Side-chain swaps in a minibinder against the head-to-tail stopper

The target, the head-to-tail stopper or one domain of it: MLPSFMAQPQTRKRYPLVSDHGSEVRDWAADPDEATFYGSVQPGTGTEDVVNRNGREIVKTVWAQPDSDVHDDDVVALPEGDFLVNGEPERWDTGVLDHMVIHLSRWEG

The starting binder, 72 residues long: SLRMVLRAFKDMLEADSPDFVEDVKRFVRRAMEEDGSKEAQSFQIILFVDSPNSMKRLVENIVANIEKKLAQ

This is the structural model for those sequences.
């Protein structure tokens, strides 16, 4: 678990799935489900990787509590705006400093 | 090894040097470079802490977790 001073409340938005021509896709125009999770938002390294998952730059990283309900295709709402979760969050559960790593990309909403 | 990491962190806490933050980061970078284990790599979060008070609290938390793990 992260120490409490590193675990600030953060907002996760999850948009509903809808059927589009036989496939499930996110309805970005609908009202999302919002939930609170706890973590620390850090800026990226300052060097952007233009080639990443899905060709989107990772611009922020969130160190979150290991049991946070955050998944790929979720959105994290920050004071700067909304950011898309890029890839399934990594779970680090070694017993020494358990946390999740959530990578965020710019999102035009 | 966790016992060597525990001793190093405890020594740095006890010394309480003006360079504490940089000493911890230097140790962590070295440990991550030398040890590919998931435990050593999880220390990467330490590299993002800049406040001496926050680093002290983080390292104290890690020491407690290692002590608990080694006591099992």
């Amino acid at each position: 678990m992260l120490p409490s001073f590193m675990a600030q409340p953060q907002t996760r938005k999850r948009y509903p799935l809808v059927s589009d021509h036989g496939s499930e896709v996110r309805d970005w125009a609908a009202d999302p489900d919002e939930a609170t999770f706890y973590g620390s938002v850090q800026p990226g390294t300052g060097t952007e990787d233009v080639v990443n998952r899905n060709g989107r730059e990772i611009v922020k990283t969130v160190w979150a509590q290991p049991d946070s309900d955050v998944h790929d295709d979720d959105v994290v709402a920050l004071p700067e705006g909304d950011f898309l979760v890029n890839g399934e969050p990594e779970r680090w559960d070694t017993g020494v400093l358990d946390h999740m790593v959530i990578h965020l990309s710019r999102w035009e909403g | 090894s966790l016992r060597m990491v525990l001793r190093a962190f405890k020594d740095m806490l006890e010394a309480d040097s003006p360079d504490f933050v940089e000493d911890v980061k230097r140790f962590v970078r070295r440990a991550m470079e030398e040890d590919g284990s998931k435990e050593a790599q999880s220390f990467q979060i330490i590299l993002f802490v800049d406040s001496p008070n926050s680093m002290k609290r983080l390292v104290e938390n890690i020491v407690a977790n290692i002590e608990k793990k080694l006591a099992q």

The site combines the target's strand residues Gln42, Trp63 and Trp92 with two loop regions, one carrying Pro3, Phe5 and Met6, the other Thr94, Val96 and Leu97. The binder meets this largely hydrophobic surface with helices 3 and 4. All structures here are predicted, and every verdict on binding is computed from their interfaces rather than measured. Each mutant is made from and compared with the incumbent, the best design so far. Swaps are always in the binder and carry forward only when the mutant ranks higher.

Mutant 1. On helix 3, Ile45 rests against the target's Met6, Trp63 and Leu97. What follows from swapping isoleucine 45 to tyrosine? Result: The mutant ranks lower. The model cannot place it on the target with confidence, so its contacts are unknown. A rigid aromatic ring may be too bulky here.

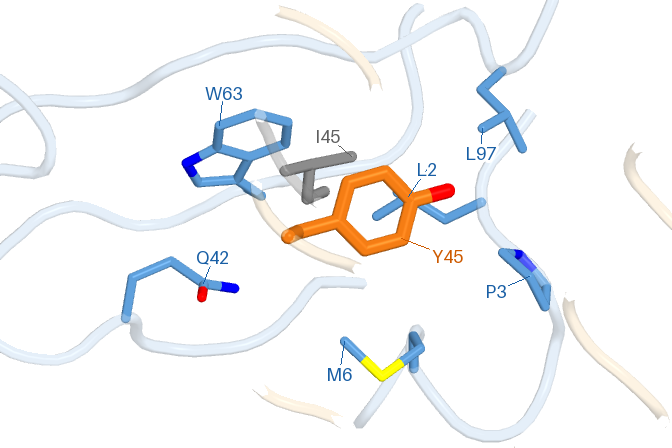
Isoleucine 45 (gray) to tyrosine (orange), with target residues including Met6, Trp63 and Leu97 in blue. Dashes in these pictures mark polar contacts in a single prediction; only those that persist from model to model count as bonds in the text.

Mutant 2. With the same target neighbors, Met6, Trp63 and Leu97, how does isoleucine 45 to methionine fare? Result: It is predicted to bind better and becomes the incumbent. Met45 keeps those contacts and adds the target's Phe5 and His99, probably because a flexible, unbranched chain can reach between the rings. Elsewhere, binder Gln44 now meets target Trp63 and Trp92, and binder Ile46 meets target Leu97, while binder Ser54 leaves target Phe5.

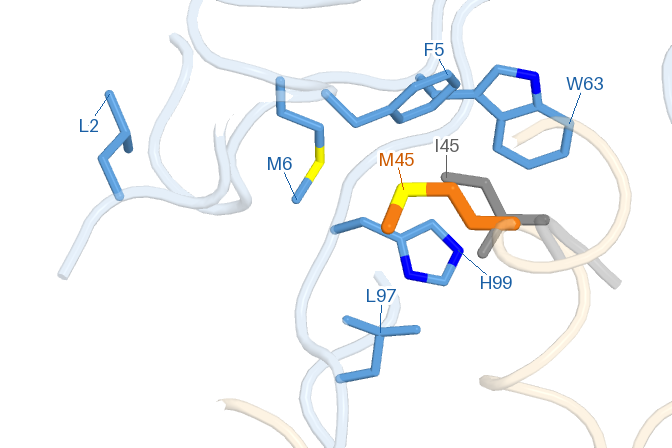
Isoleucine 45 to methionine, with target Phe5, Met6, Trp63, Leu97 and His99.

Mutant 3. Next along helix 3, Ile46 lies against target Leu97. Does isoleucine 46 to leucine matter? Result: The swap is predicted to be helpful and is kept. Leu46 has the same partner, so the contacts alone do not explain the gain. Moving the branch away from the backbone may suit the helix better.

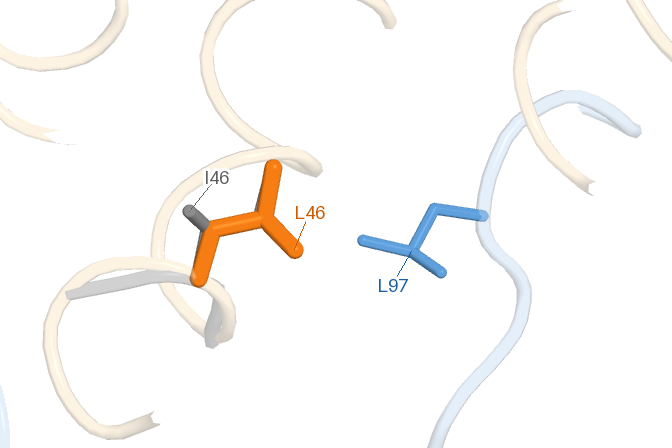
Isoleucine 46 to leucine, beside target Leu97.

Mutant 4. Lys38, on helix 3, leans on target Trp92. What does lysine 38 to arginine do? Result: The mutant ranks about level with the incumbent, and Lys38 stays. Arginine retains the tryptophan contact and hydrogen-bonds to the backbone of target Arg91. That bond may merely replace one made with water.

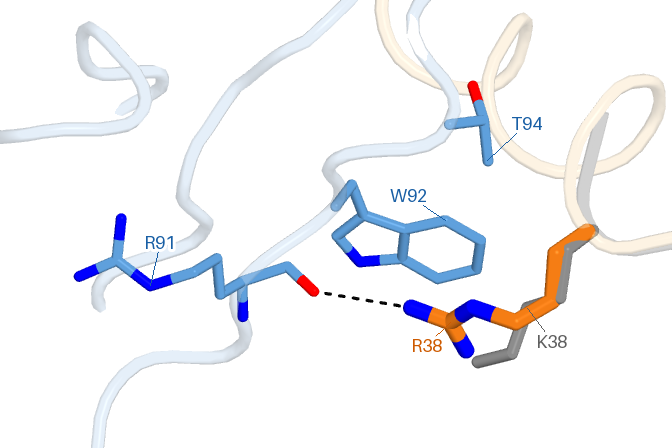
Lysine 38 to arginine, with target Arg91, Trp92 and Thr94.

Mutant 5. Met45 sits among the target's Phe5, Met6, Trp63, Leu97 and His99. How does methionine 45 to phenylalanine compare? Result: It scores far below the incumbent, and no reliable binding arrangement emerges. Together with the tyrosine mutant, this suggests that the space accommodates a broad ring poorly, even a purely hydrophobic one.

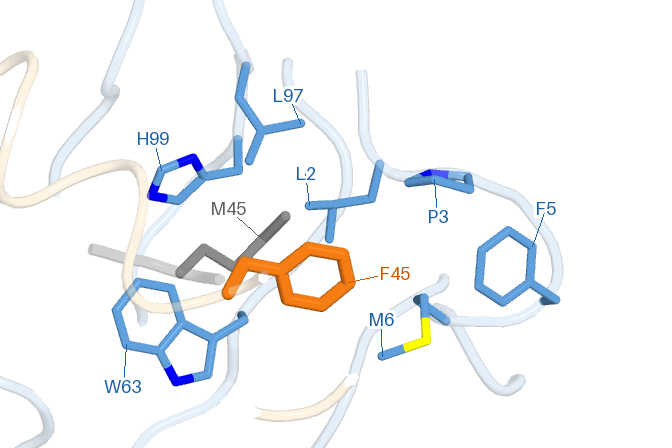
Methionine 45 to phenylalanine, with target Phe5, Met6, Trp63, Leu97 and His99.

Mutant 6. Binder Lys38 still rests on target Trp92. What about lysine 38 to tyrosine? Result: This swap is expected to reduce affinity sharply. Tyr38 contacts target Trp92 and Thr94 and hydrogen-bonds to the backbone of target Arg91 and Asp93, while binder Ile62 picks up target Val96. These contacts leave the drop unexplained, and show that a busier interface need not rank higher.

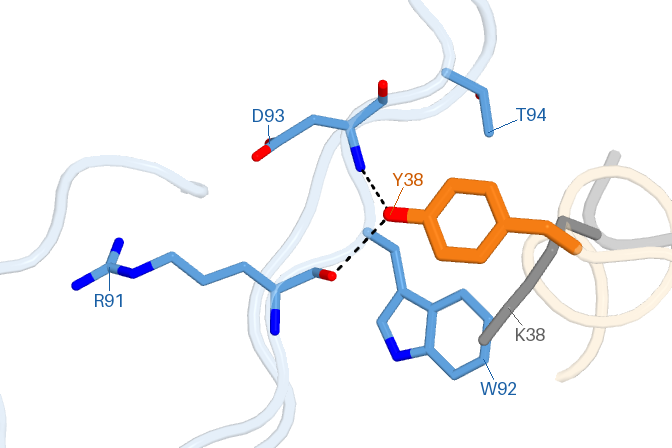
Lysine 38 to tyrosine, with target Arg91, Trp92, Asp93 and Thr94.

Mutant 7. On helix 4, Arg57 only grazes target Ser4. What comes of reversing its charge, arginine 57 to glutamate? Result: The mutant scores above the incumbent and replaces it. Glu57 hydrogen-bonds to both the backbone and the side chain of target Ser4. The likely advantage is that a carboxylate can accept bonds from a backbone amide and a hydroxyl, whereas arginine's side chain is a donor.

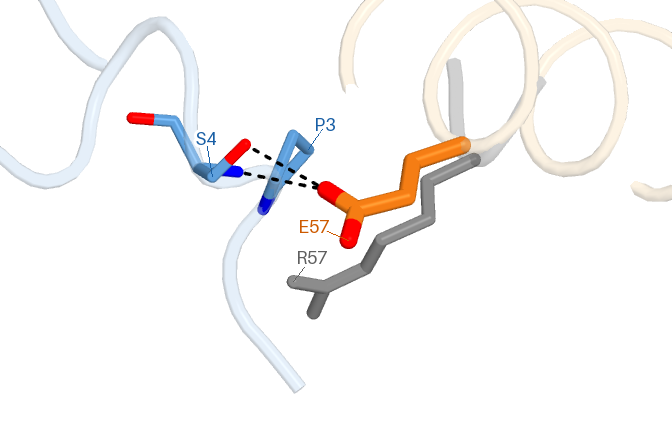
Arginine 57 to glutamate, with target Pro3 and Ser4.

Mutant 8. Ile62, also on helix 4, touches target Leu97. What is the effect of isoleucine 62 to alanine? Result: It is predicted to be harmless but no real help, so Ile62 remains. Alanine just brushes target Val96 and Leu97, and binder Ser42 gains a hydrogen bond to target Thr94. Either the larger side chain contributes little or the new bond offsets its loss.

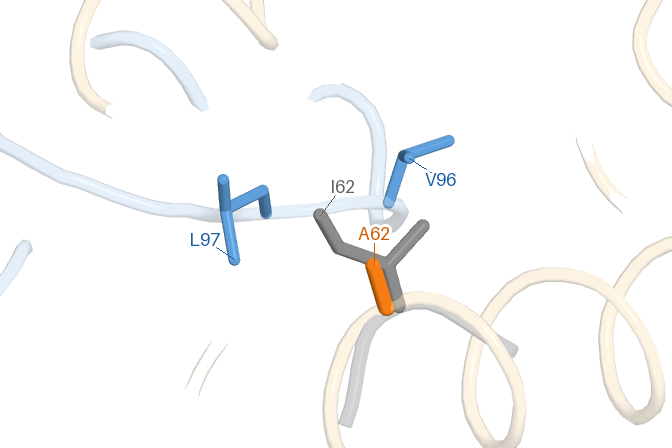
Isoleucine 62 to alanine, with target Val96 and Leu97.

Mutant 9. Leu58 on helix 4 sits against the target's Pro3 and Phe5. Where does leucine 58 to isoleucine rank? Result: Lower than the incumbent. Ile58 keeps both partners and adds target Leu97, so lost contacts are not the explanation. Branching next to the backbone may be less comfortable in a helix, as proposed for position 46.

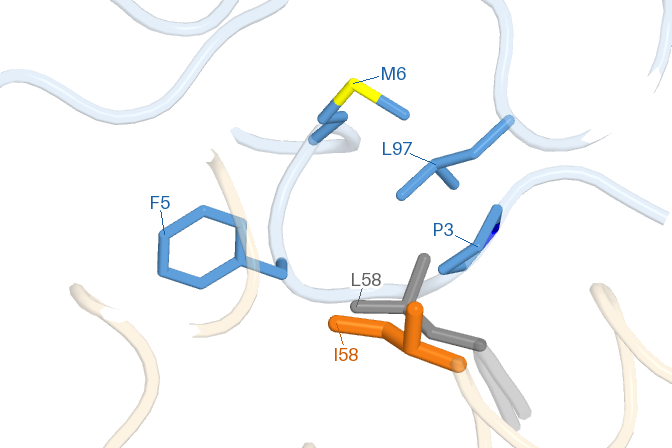
Leucine 58 to isoleucine, with target Pro3, Phe5, Met6 and Leu97.

Mutant 10. In the incumbent, Lys38 only skims target Trp92 and Thr94, and Asn61 on helix 4 hardly reaches target Val96. What happens with lysine 38 to proline and asparagine 61 to methionine together? Result: The pair is expected to enhance affinity, and both swaps carry forward. Pro38 stays at the fringe of the same residues, while Met61 settles against target Pro3. The new hydrophobic contact may help, as may a stiffer backbone at position 38, but neither swap is tested alone.

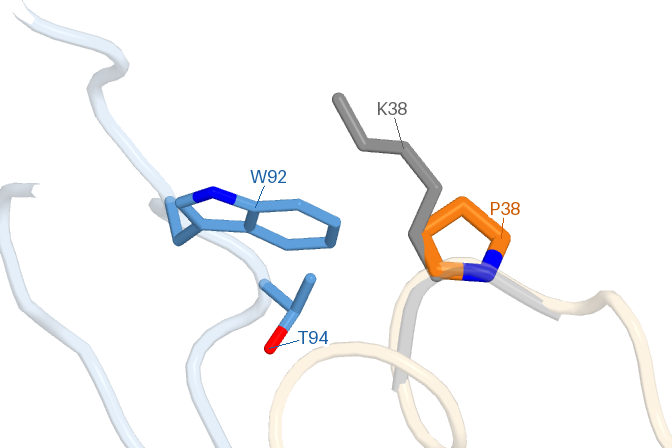
Lysine 38 to proline, one of the paired swaps, with target Trp92 and Thr94.

Mutant 11. Ser42 on helix 3 makes only glancing contact with the target's Trp92, Thr94, Leu97 and His99. How does serine 42 to phenylalanine turn out? Result: The mutant is predicted to bind far worse. The ring presses on target Thr94, Val96, Leu97 and His99, and binder Phe48 gains target Gln42. However, binder Glu39 and Lys69 lose target Val96, and binder Gln44 loses target Trp92. The added bulk probably pushes these neighbors out of place.

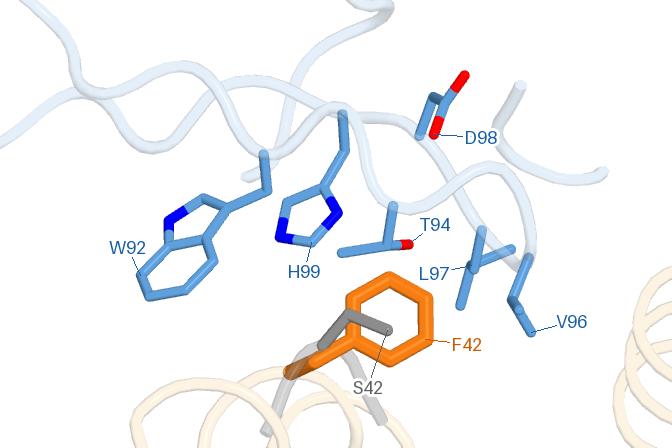
Serine 42 to phenylalanine, with target Trp92, Thr94, Val96, Leu97 and His99.

Mutant 12. Met45 still contacts target Phe5, Met6, Trp63, Leu97 and His99. What does methionine 45 to isoleucine, the starting residue, do in this background? Result: It scores below the incumbent. Isoleucine now touches all the same residues, so the difference presumably lies in closeness of fit or in methionine's greater ease within a helix.

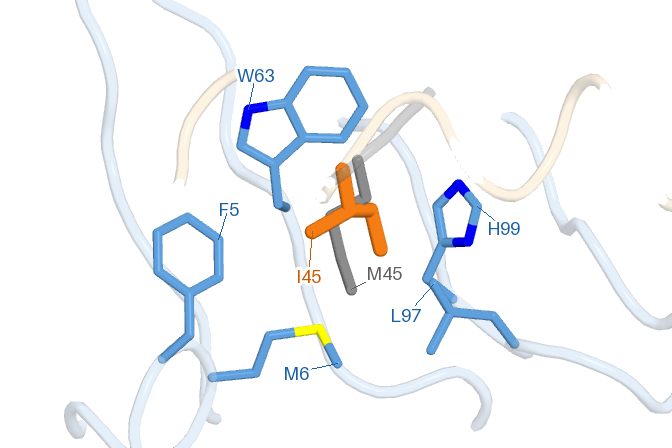
Methionine 45 to isoleucine, with target Phe5, Met6, Trp63, Leu97 and His99.

Mutant 13. Glu57 hydrogen-bonds to the backbone and side chain of target Ser4. How does glutamate 57 to tryptophan fare? Result: The swap is predicted to be harmful. Trp57 lies against target Met1 and Leu2 instead, and binder Leu58 loses target Phe5. The new packing apparently cannot repay what is given up, consistent with glutamate's advantage over arginine.

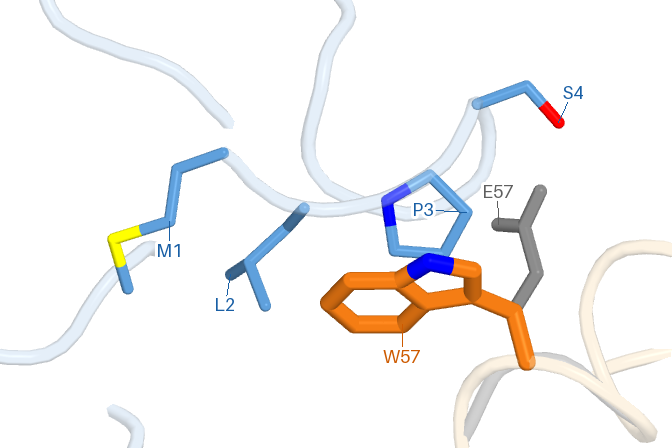
Glutamate 57 to tryptophan, with target Met1, Leu2, Pro3 and Ser4.

Mutant 14. Ile62 still touches target Leu97, but now has binder Met61 next to it. What does isoleucine 62 to alanine do here? Result: The ranking is again essentially unchanged, and the incumbent stands. Ala62 scarcely meets target Val96 and Leu97, while binder Ser42 bonds to target Thr94 and binder Leu58 reaches target Leu97. Neighboring residues seem able to compensate for the smaller side chain.

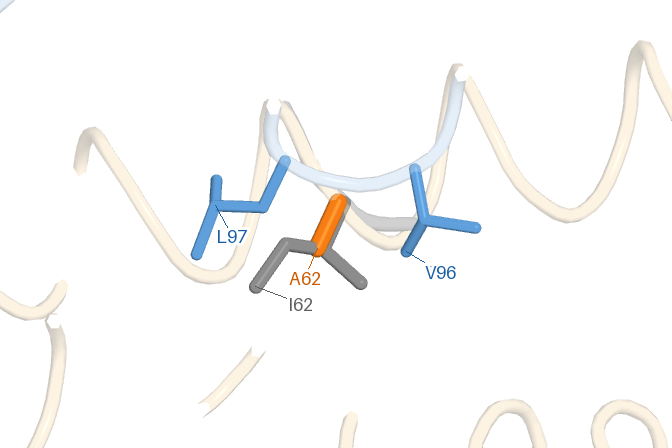
Isoleucine 62 to alanine, beside target Val96 and Leu97.

Mutant 15. Gln44 on helix 3 hydrogen-bonds to target Thr47 and His99 and lies against target Trp63 and Trp92. What follows from glutamine 44 to lysine? Result: Predicted binding is about the same, and Gln44 is retained. Lysine rests on target Thr47 and Trp63 without either hydrogen bond, and binder Ile62 gains target Val96. Glutamine's bonds may bring little net benefit, or the new packing may balance their loss.

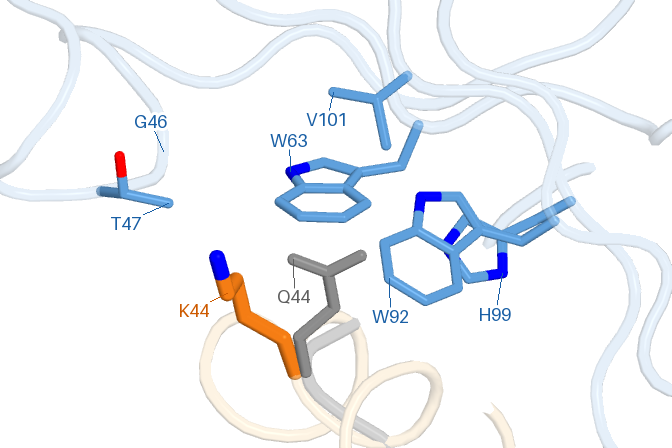
Glutamine 44 to lysine, with target Thr47, Trp63, Trp92 and His99.

Mutant 16. Met45 spans the target's Phe5, Met6, Trp63, Leu97 and His99. What is the effect of methionine 45 to serine? Result: A large loss of affinity is expected. Ser45 reaches only target Trp63. Binder Glu39 also leaves target Val96, and the hydrogen bonds from binder Gln44 to target His99 and from binder Ser54 to target Ser4 disappear. A small polar residue probably leaves the hydrophobic hollow unfilled and loosens the surrounding interface.

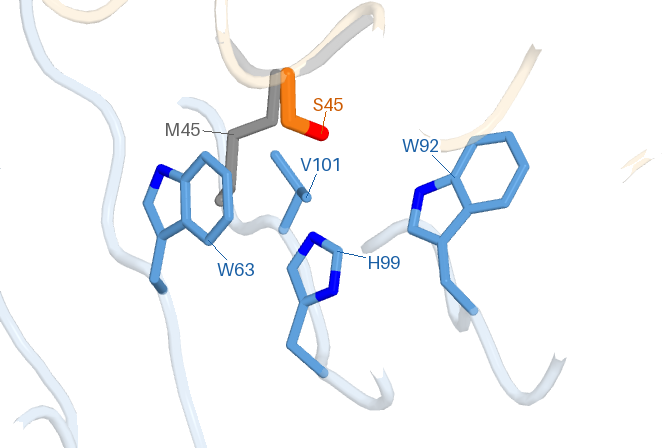
Methionine 45 to serine, with the old binder overlaid on the new pose and target Trp63, Trp92, His99 and Val101 drawn.

Mutant 17. Starting from those same Met45 contacts, how does methionine 45 to proline compare? Result: The mutant ranks lower. Pro45 holds target Trp63, Leu97 and His99 but misses Phe5 and Met6. Binder Gln44 loses target Trp92 and its bond to target His99, while binder Phe48 gains target Gln42. Proline is likely too short to fill the space and may also distort helix 3.

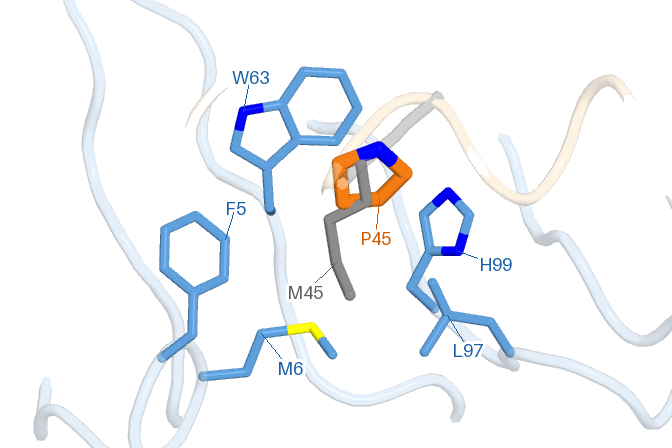
Methionine 45 to proline, with target Phe5, Met6, Trp63, Leu97 and His99.

The best design overall is mutant 10, which differs from the start by Pro38, Met45, Leu46, Glu57 and Met61. It ranks far higher than the starting binder, and its interface is predicted with confidence.

Its sequence: SLRMVLRAFKDMLEADSPDFVEDVKRFVRRAMEEDGSPEAQSFQMLLFVDSPNSMKELVEMIVANIEKKLAQ

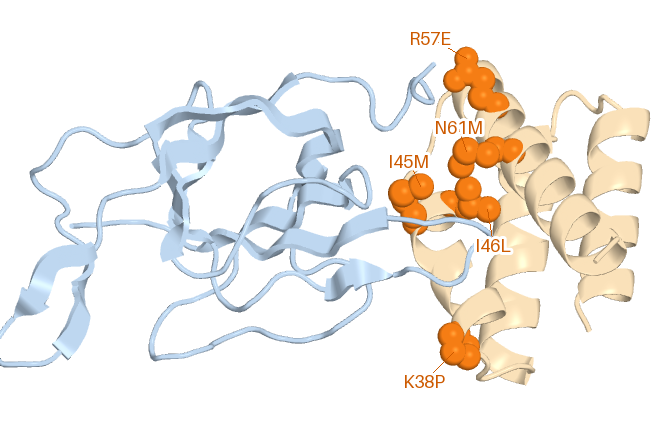
The final complex, with the target in pale blue, the binder in pale orange and side chains that differ from the start as orange spheres.

For this target, the predictions favor a long, flexible hydrophobic side chain at binder position 45, reaching the target's Phe5, Met6, Trp63, Leu97 and His99. Methionine is the best of those tried. Around it they prefer leucine to isoleucine, both at 46 against target Leu97 and at 58 against target Pro3 and Phe5. At 57 they favor a hydrogen-bond acceptor, glutamate, facing target Ser4. Pro38 and Met61 are supported only as a pair. The modelled interface also includes binder Gln41 on target Trp92, binder Phe48 on target Trp63, and binder Phe43, Asn65, Ile66 and Lys69 around target Val96, though no swap tests these.

The predictions tolerate arginine in place of lysine at binder position 38, lysine at 44 and alanine at 62. They argue against aromatic rings at 38, 42, 45 and 57, even where the ring adds contacts, and against shortening the side chain at 45 to serine or proline.